# Reading a minibinder interface, substitution by substitution

The target is a DUF2188 domain-containing protein from the Azotobacter group.

Target sequence: MAKTEEYDMAIWSITFNKDGNTVKMVTESAAKPSVEEASRKVLELARREGFERRDNGGGNGAKEPALQLFERYGITLSGILKTG

Starting minibinder: QEPLSERERALLTLLTLEFRERSEQSGEPPRSYVSYFAERLRAYASGASPEQIERLVRLFERIVSQ

Here is the predicted structure of the unmutated complex.
């Protein structure tokens, strides 16, 4: 019988809205990611996947990562949920 | 009532998420940070009219008090 306490990692689904669609990514973490942490992961995804920016640099003034997502990519974080 | 702009909806979604995350992780009464989040909402929505900003704050307060 496998014990979950030996494997304290959990899989978290980070959901966001992009172009009118709900999109999700997963991340592995022992604790629930904060909004800031989740937003940084989506920013990294956006850079890695080459998402089209909708700004011309104006959004670089935003200090919070979640607002940077909106200003740079039109992405709005919508949820952080434990998968399964 | 006027429809919310894309930015206004994004701000409500973001701040509601952060408020609920903090409520889940903190034992403090929500009243102690509702005004903090309302002030952030006012700051980020400062391009809107005062009437629209007040409407946003009331919507936020209603949503988080459910």
């Amino acid at each position: 019988m496998a014990k979950t306490e030996e494997y304290d990692m959990a899989i978290w689904s980070i959901t966001f809205n992009k172009d009118g669609n709900t999109v999700k990514m997963v991340t592995e973490s022992a604790a629930k990611p904060s909004v800031e942490e989740a937003s940084r992961k989506v920013l990294e995804l956006a850079r890695r996947e080459g998402f089209e920016r909708r700004d011309n640099g104006g959004g670089n003034g935003a200090k919070e990562p979640a607002l940077q997502l909106f200003e740079r990519y039109g992405i709005t974080l919508s949820g952080i949920l434990k998968t399964g | 009532q006027e429809p919310l702009s894309e930015r206004e909806r994004a701000l409500l979604t973001l701040l509601t998420l952060e408020f609920r995350e903090r409520s889940e992780q903190s034992g403090e009464p929500p009243r102690s940070y509702v005004s903090y989040f309302a002030e952030r909402l006012r700051a980020y929505a400062s391009g809107a009219s005062p009437e629209q900003i007040e409407r946003l704050v009331r919507l936020f307060e209603r949503i988080v008090s459910q």

Every structure here is computed, and every binding outcome is inferred from those predictions rather than measured.

## R7S+E18Q

The starting design is our parent sequence. Its R7 lies against target F70 and forms a salt bridge with E71, while its E18 touches target V35 near the like-charged E64. Is it true that R7S+E18Q would impair recognition?

True, predicted recognition is impaired, and no reliable pose emerges. Serine may be too short to replace arginine's contacts, though either substitution could be responsible.

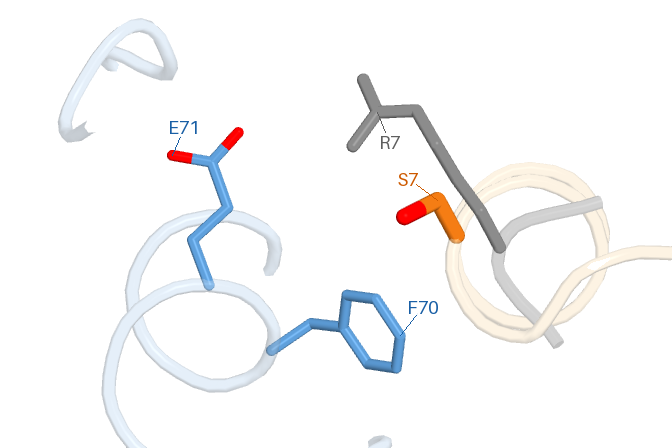
R7S beside target F70 and E71, with the old side chain gray, the new one orange and target residues blue. Only one of the repeated predictions is pictured each time, with dashes for its possible hydrogen bonds; the text goes by what most predictions agree on, which may be fewer bonds.

## E18D+E21P+E24H+R40L

Binder E18 touches target V35, and binder E21 grazes P33 and S34. Binder E24 and R40 form salt bridges with target K32 and E64. Does this variant send binding up, down or leave it flat?

Down, in the prediction, with no settled pose. Removing both salt bridges and putting proline inside a helix are plausible causes.

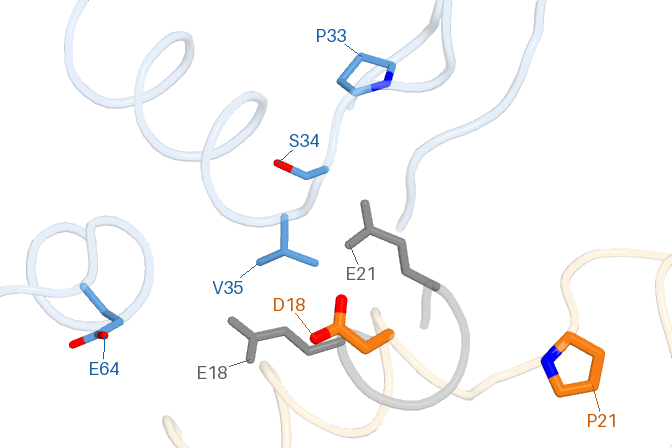
E18D+E21P near target P33, S34, V35 and E64.

## L14D+E21M

Binder L14 rests on target A66, and binder E21 skims the target's P33 and S34. In which direction, if any, does binding move?

Downward: modelled binding deteriorates, and placement becomes uncertain. Aspartate probably pays a penalty for bringing charge into a nonpolar contact.

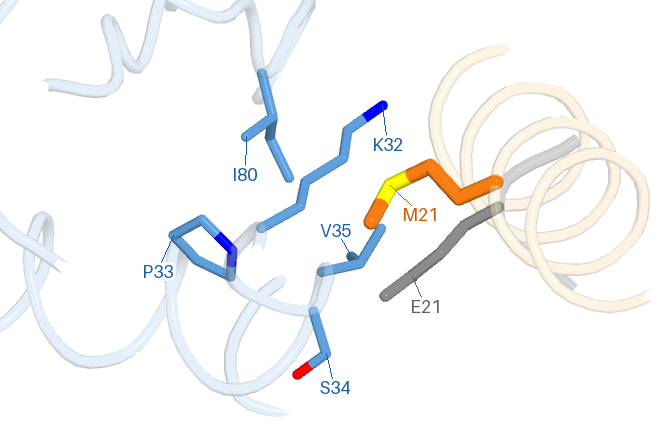
E21M laid onto the parent's pose, with target K32, P33, S34, V35 and I80.

## T13I+I63R

Binder T13 meets T76 on a target strand, while I63, in the binder's third helix, has no lasting target contact. Does this pair make the binder stickier?

No, it is predicted to be about equally sticky. Binder I13 still meets T76 and R63 finds no steady partner, consistent with a little-changed interface.

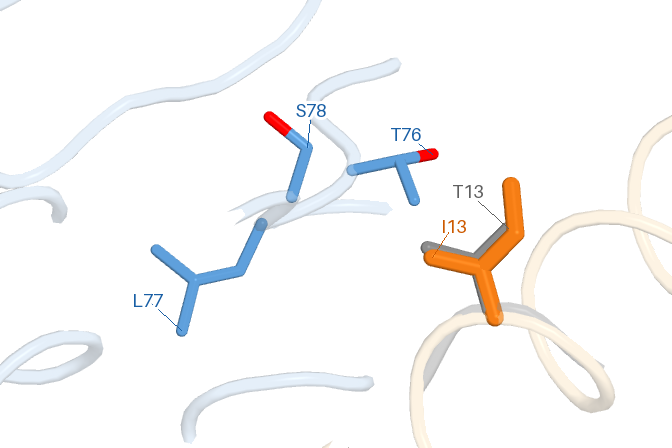
T13I beside target T76, L77 and S78.

## L14D+E18I

Binder L14 and E18 sit a helical turn apart, against target A66 and V35. Would L14D+E18I impair recognition?

It would, according to the prediction, which gives no dependable pose. Aspartate at 14 has now fared badly with different companions, strengthening the suspicion against it.

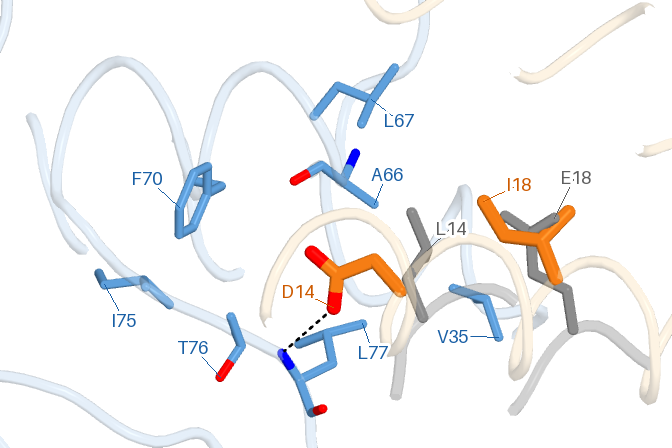
L14D+E18I among target residues including V35, A66 and L67.

## L14G+E18L

Take those same binder contacts with target A66 and V35, and substitute glycine and leucine. Up, down or flat?

Computed binding goes down, without a clear docking position. Glycine removes the side chain and tends to loosen helices, which leucine at 18 apparently cannot offset.

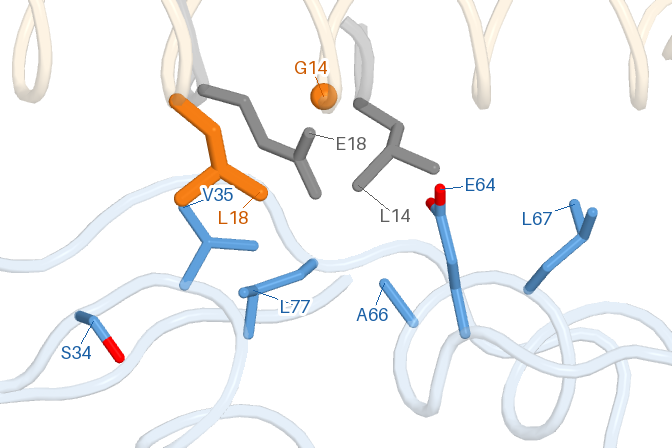
L14G+E18L laid onto the parent's pose, near target V35, E64 and A66.

## L11F+L17S

Binder L11 only brushes target L67, whereas binder L17 lies across target L77, S78 and G79. Which way, if either, does binding shift?

Downward: predicted binding deteriorates, and the pose is unresolved. Serine likely gives up leucine's packing, though the bulkier phenylalanine could also interfere.

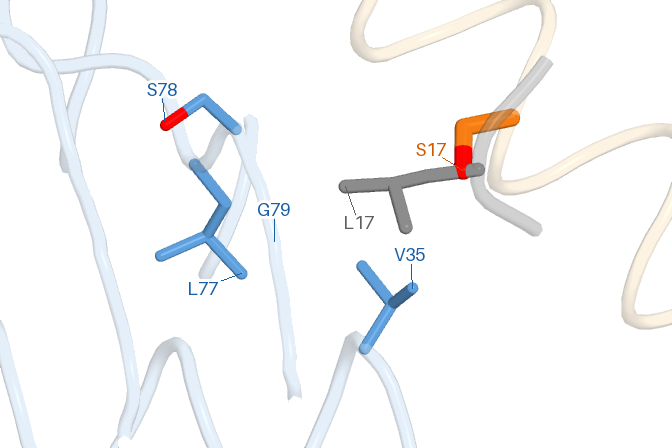
L17S with target V35, L77, S78 and G79.

## R7M+L11I+L14Y+Y44L

Binder R7 contacts target F70 and E71, L11 grazes target L67, and L14 meets target A66. From the binder's second helix, Y44 hydrogen-bonds to target E64 and leans on E64 and L67. Is the variant stickier?

Yes, it is predicted to be far stickier, and it becomes the parent sequence. Binder Y14 spans target V35, E64, A66 and L67. Binder M7, I11 and L44 all press on L67, with M7 also reaching F70 and E71. Binder T13 leaves target T76, and binder E18 no longer sits close to the like-charged E64.

Fuller nonpolar coverage around target L67 plausibly outweighs the lost polar bonds, but no single substitution can take the credit.

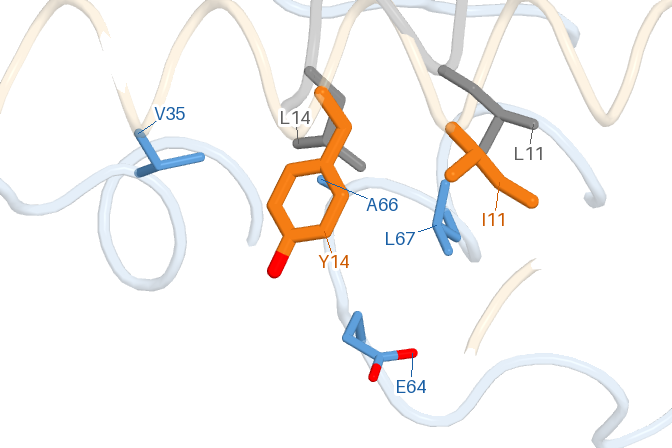
L11I+L14Y against target V35, E64, A66 and L67.

## E6K+Y14N

Binder E6 forms a salt bridge with target R54 and touches F70, while Y14 covers the patch just described. Is it true that this pair would impair recognition?

True, predicted recognition is severely impaired, leaving no trustworthy pose. Asparagine probably cannot fill the ring's space, and lysine may repel target R54.

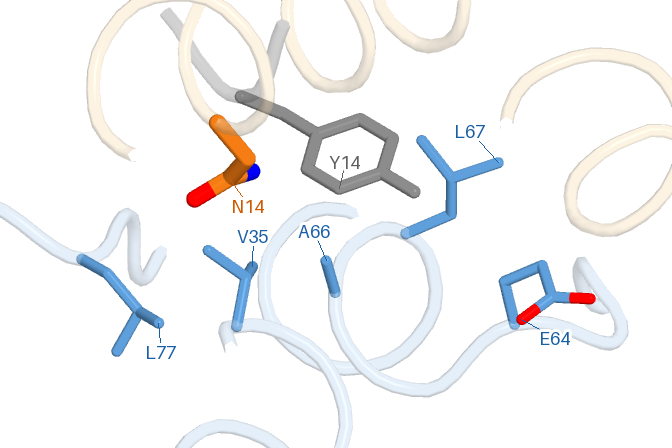
Y14N with target V35, E64, A66, L67 and L77.

## E6Q+L44I

Binder E6 engages target R54 and F70, and binder L44 rests on target L67. Up, down or flat?

Sharply down, in the prediction, with no convincing pose. Isoleucine branches nearer the backbone and may fit L67 poorly, but its effect cannot be separated from that of E6Q.

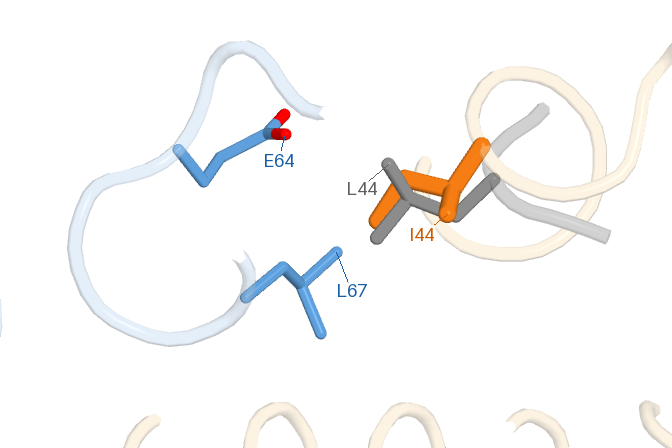
L44I beside target E64 and L67.

## E6P+R55Q

Again binder E6 starts against target R54 and F70, while binder R55 has no regular target partner. What direction, if any, does binding take?

Upward: computed binding improves, and this becomes the parent sequence. Binder P6 only brushes F70, so the R54 salt bridge is dispensable here, and Q55 makes no steady contact. Binder T13 regains target T76, and binder L17 loses a contact with V35. Binder E21 trades a salt bridge to target K32 for packing against S34 and a hydrogen bond to the V35 backbone.

Proline is often tolerated at a helix's start and might adjust how this one sits, although R55Q could contribute.

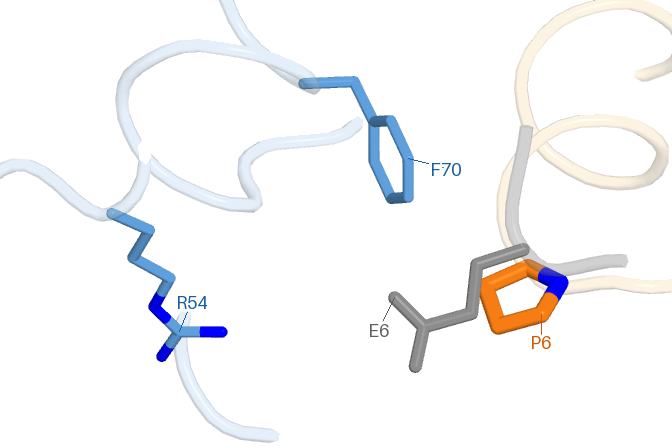
E6P near target R54 and F70.

## P6N+Y14R+E18Q+L44I

Binder P6 skims target F70, and Y14 covers target V35, E64, A66 and L67. Binder E18 and L44 touch V35 and L67, respectively. Does replacing all four make the binder stickier?

No, it is expected to be far less sticky, and its placement is unclear. Charge at 14 may disrupt nonpolar packing, and L44I again appears in a large loss.

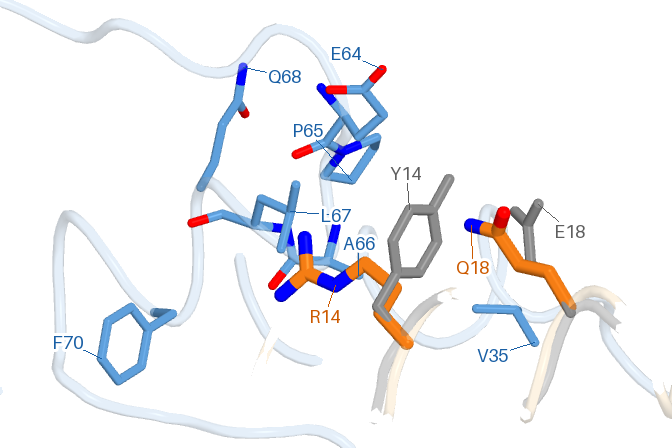
Y14R+E18Q laid onto the parent's pose, near target V35, E64, A66 and L67.

## T13R+E39R

Binder T13 sits against target T76, while binder E39 has no stable target contact. Would this variant impair recognition?

Yes, modelled recognition is impaired. Binder R13 scarcely reaches T76, and R39 finds no steady partner. Binder E21 abandons target S34 and the V35 backbone for K32. Those losses seem to outweigh the contacts binder M7 and L17 gain with target E71 and V35.

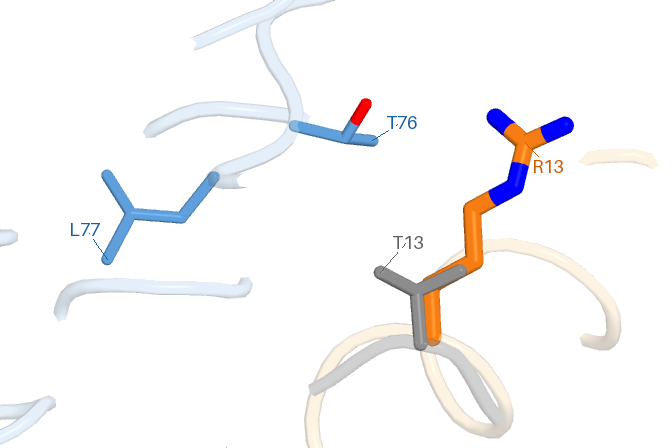
T13R beside target T76 and L77.

## T13I+R31A

Binder T13 again starts on target T76, and binder R31 has no persistent target contact. Up, down or flat?

Predicted binding goes up, giving a new parent sequence. Binder I13 keeps the T76 contact, and A31 adds none. The contacts do not explain the gain. Since T13I+I63R was flat, either the changed background or the companion substitutions may matter.

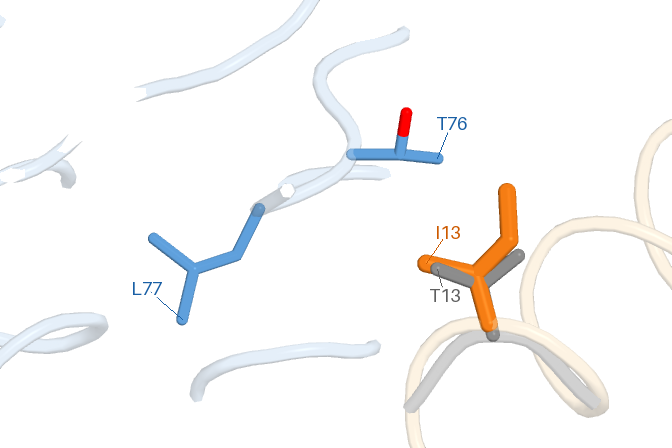
T13I with target T76 and L77.

## A10L+E24M

Binder A10 nestles against target F70, and binder E24 pairs with the charge of target K32. Which way, if either, does binding go?

Downward: computed binding deteriorates greatly, and no pose is secure. Leucine may crowd F70, while methionine cannot keep the salt bridge.

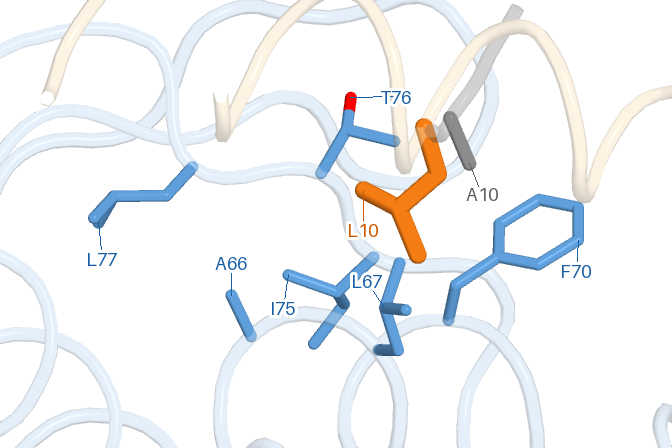
A10L laid onto the parent's pose, near target A66, F70 and I75.

## S23K+S35A

Neither binder S23 nor S35 consistently touches the target. Does replacing them make the binder stickier?

No, it is modelled as about equally sticky, so the parent sequence stays. Neither new side chain makes steady contact, which probably explains why.

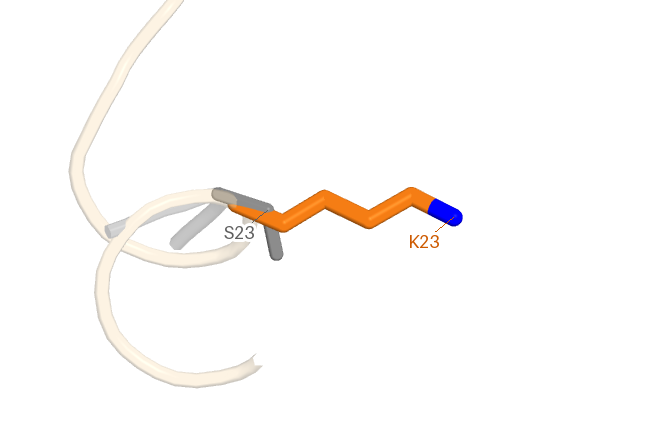
S23K, with no target residue close enough to draw.

## What the target wants from a binder

The best design carries E6P+R7M+L11I+T13I+L14Y+R31A+Y44L+R55Q. Its interface is confidently modelled, and it is predicted to bind far better than the start.

Final sequence: QEPLSPMERAILIYLTLEFRERSEQSGEPPASYVSYFAERLRALASGASPEQIEQLVRLFERIVSQ

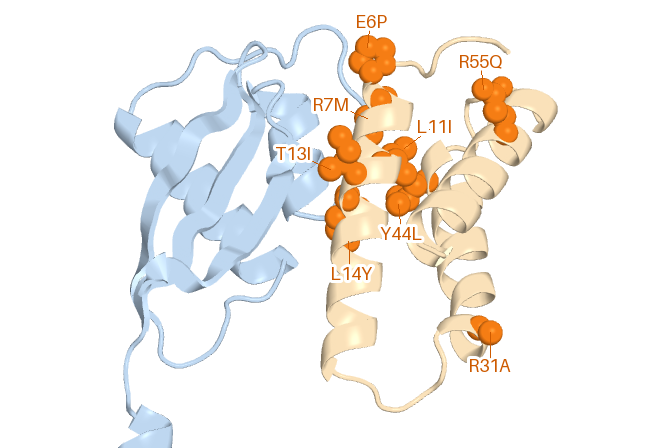
The final complex, with the target pale blue, the binder pale orange and side chains that differ from the start as orange spheres.

The predictions favor a largely nonpolar face on the binder's first helix. Binder P6, M7 and a small A10 cover target F70, while I11 joins the second helix's L44 on target L67. The binder's aromatic Y14 spans target V35, E64, A66 and L67, and its aliphatic I13 and L17 follow the target strand from T76 to S78. Glutamates complete the face: binder E18 against target V35, E21 bonded to that residue's backbone, and E24 paired with target K32.

The predictions disfavor glycine, asparagine or charge at binder position 14, serine at 7 or 17, arginine at 13, bulk at 10, proline at 21, isoleucine at 44, and replacing E18 or E24. Each was tested alongside other substitutions, so these cautions remain inferences.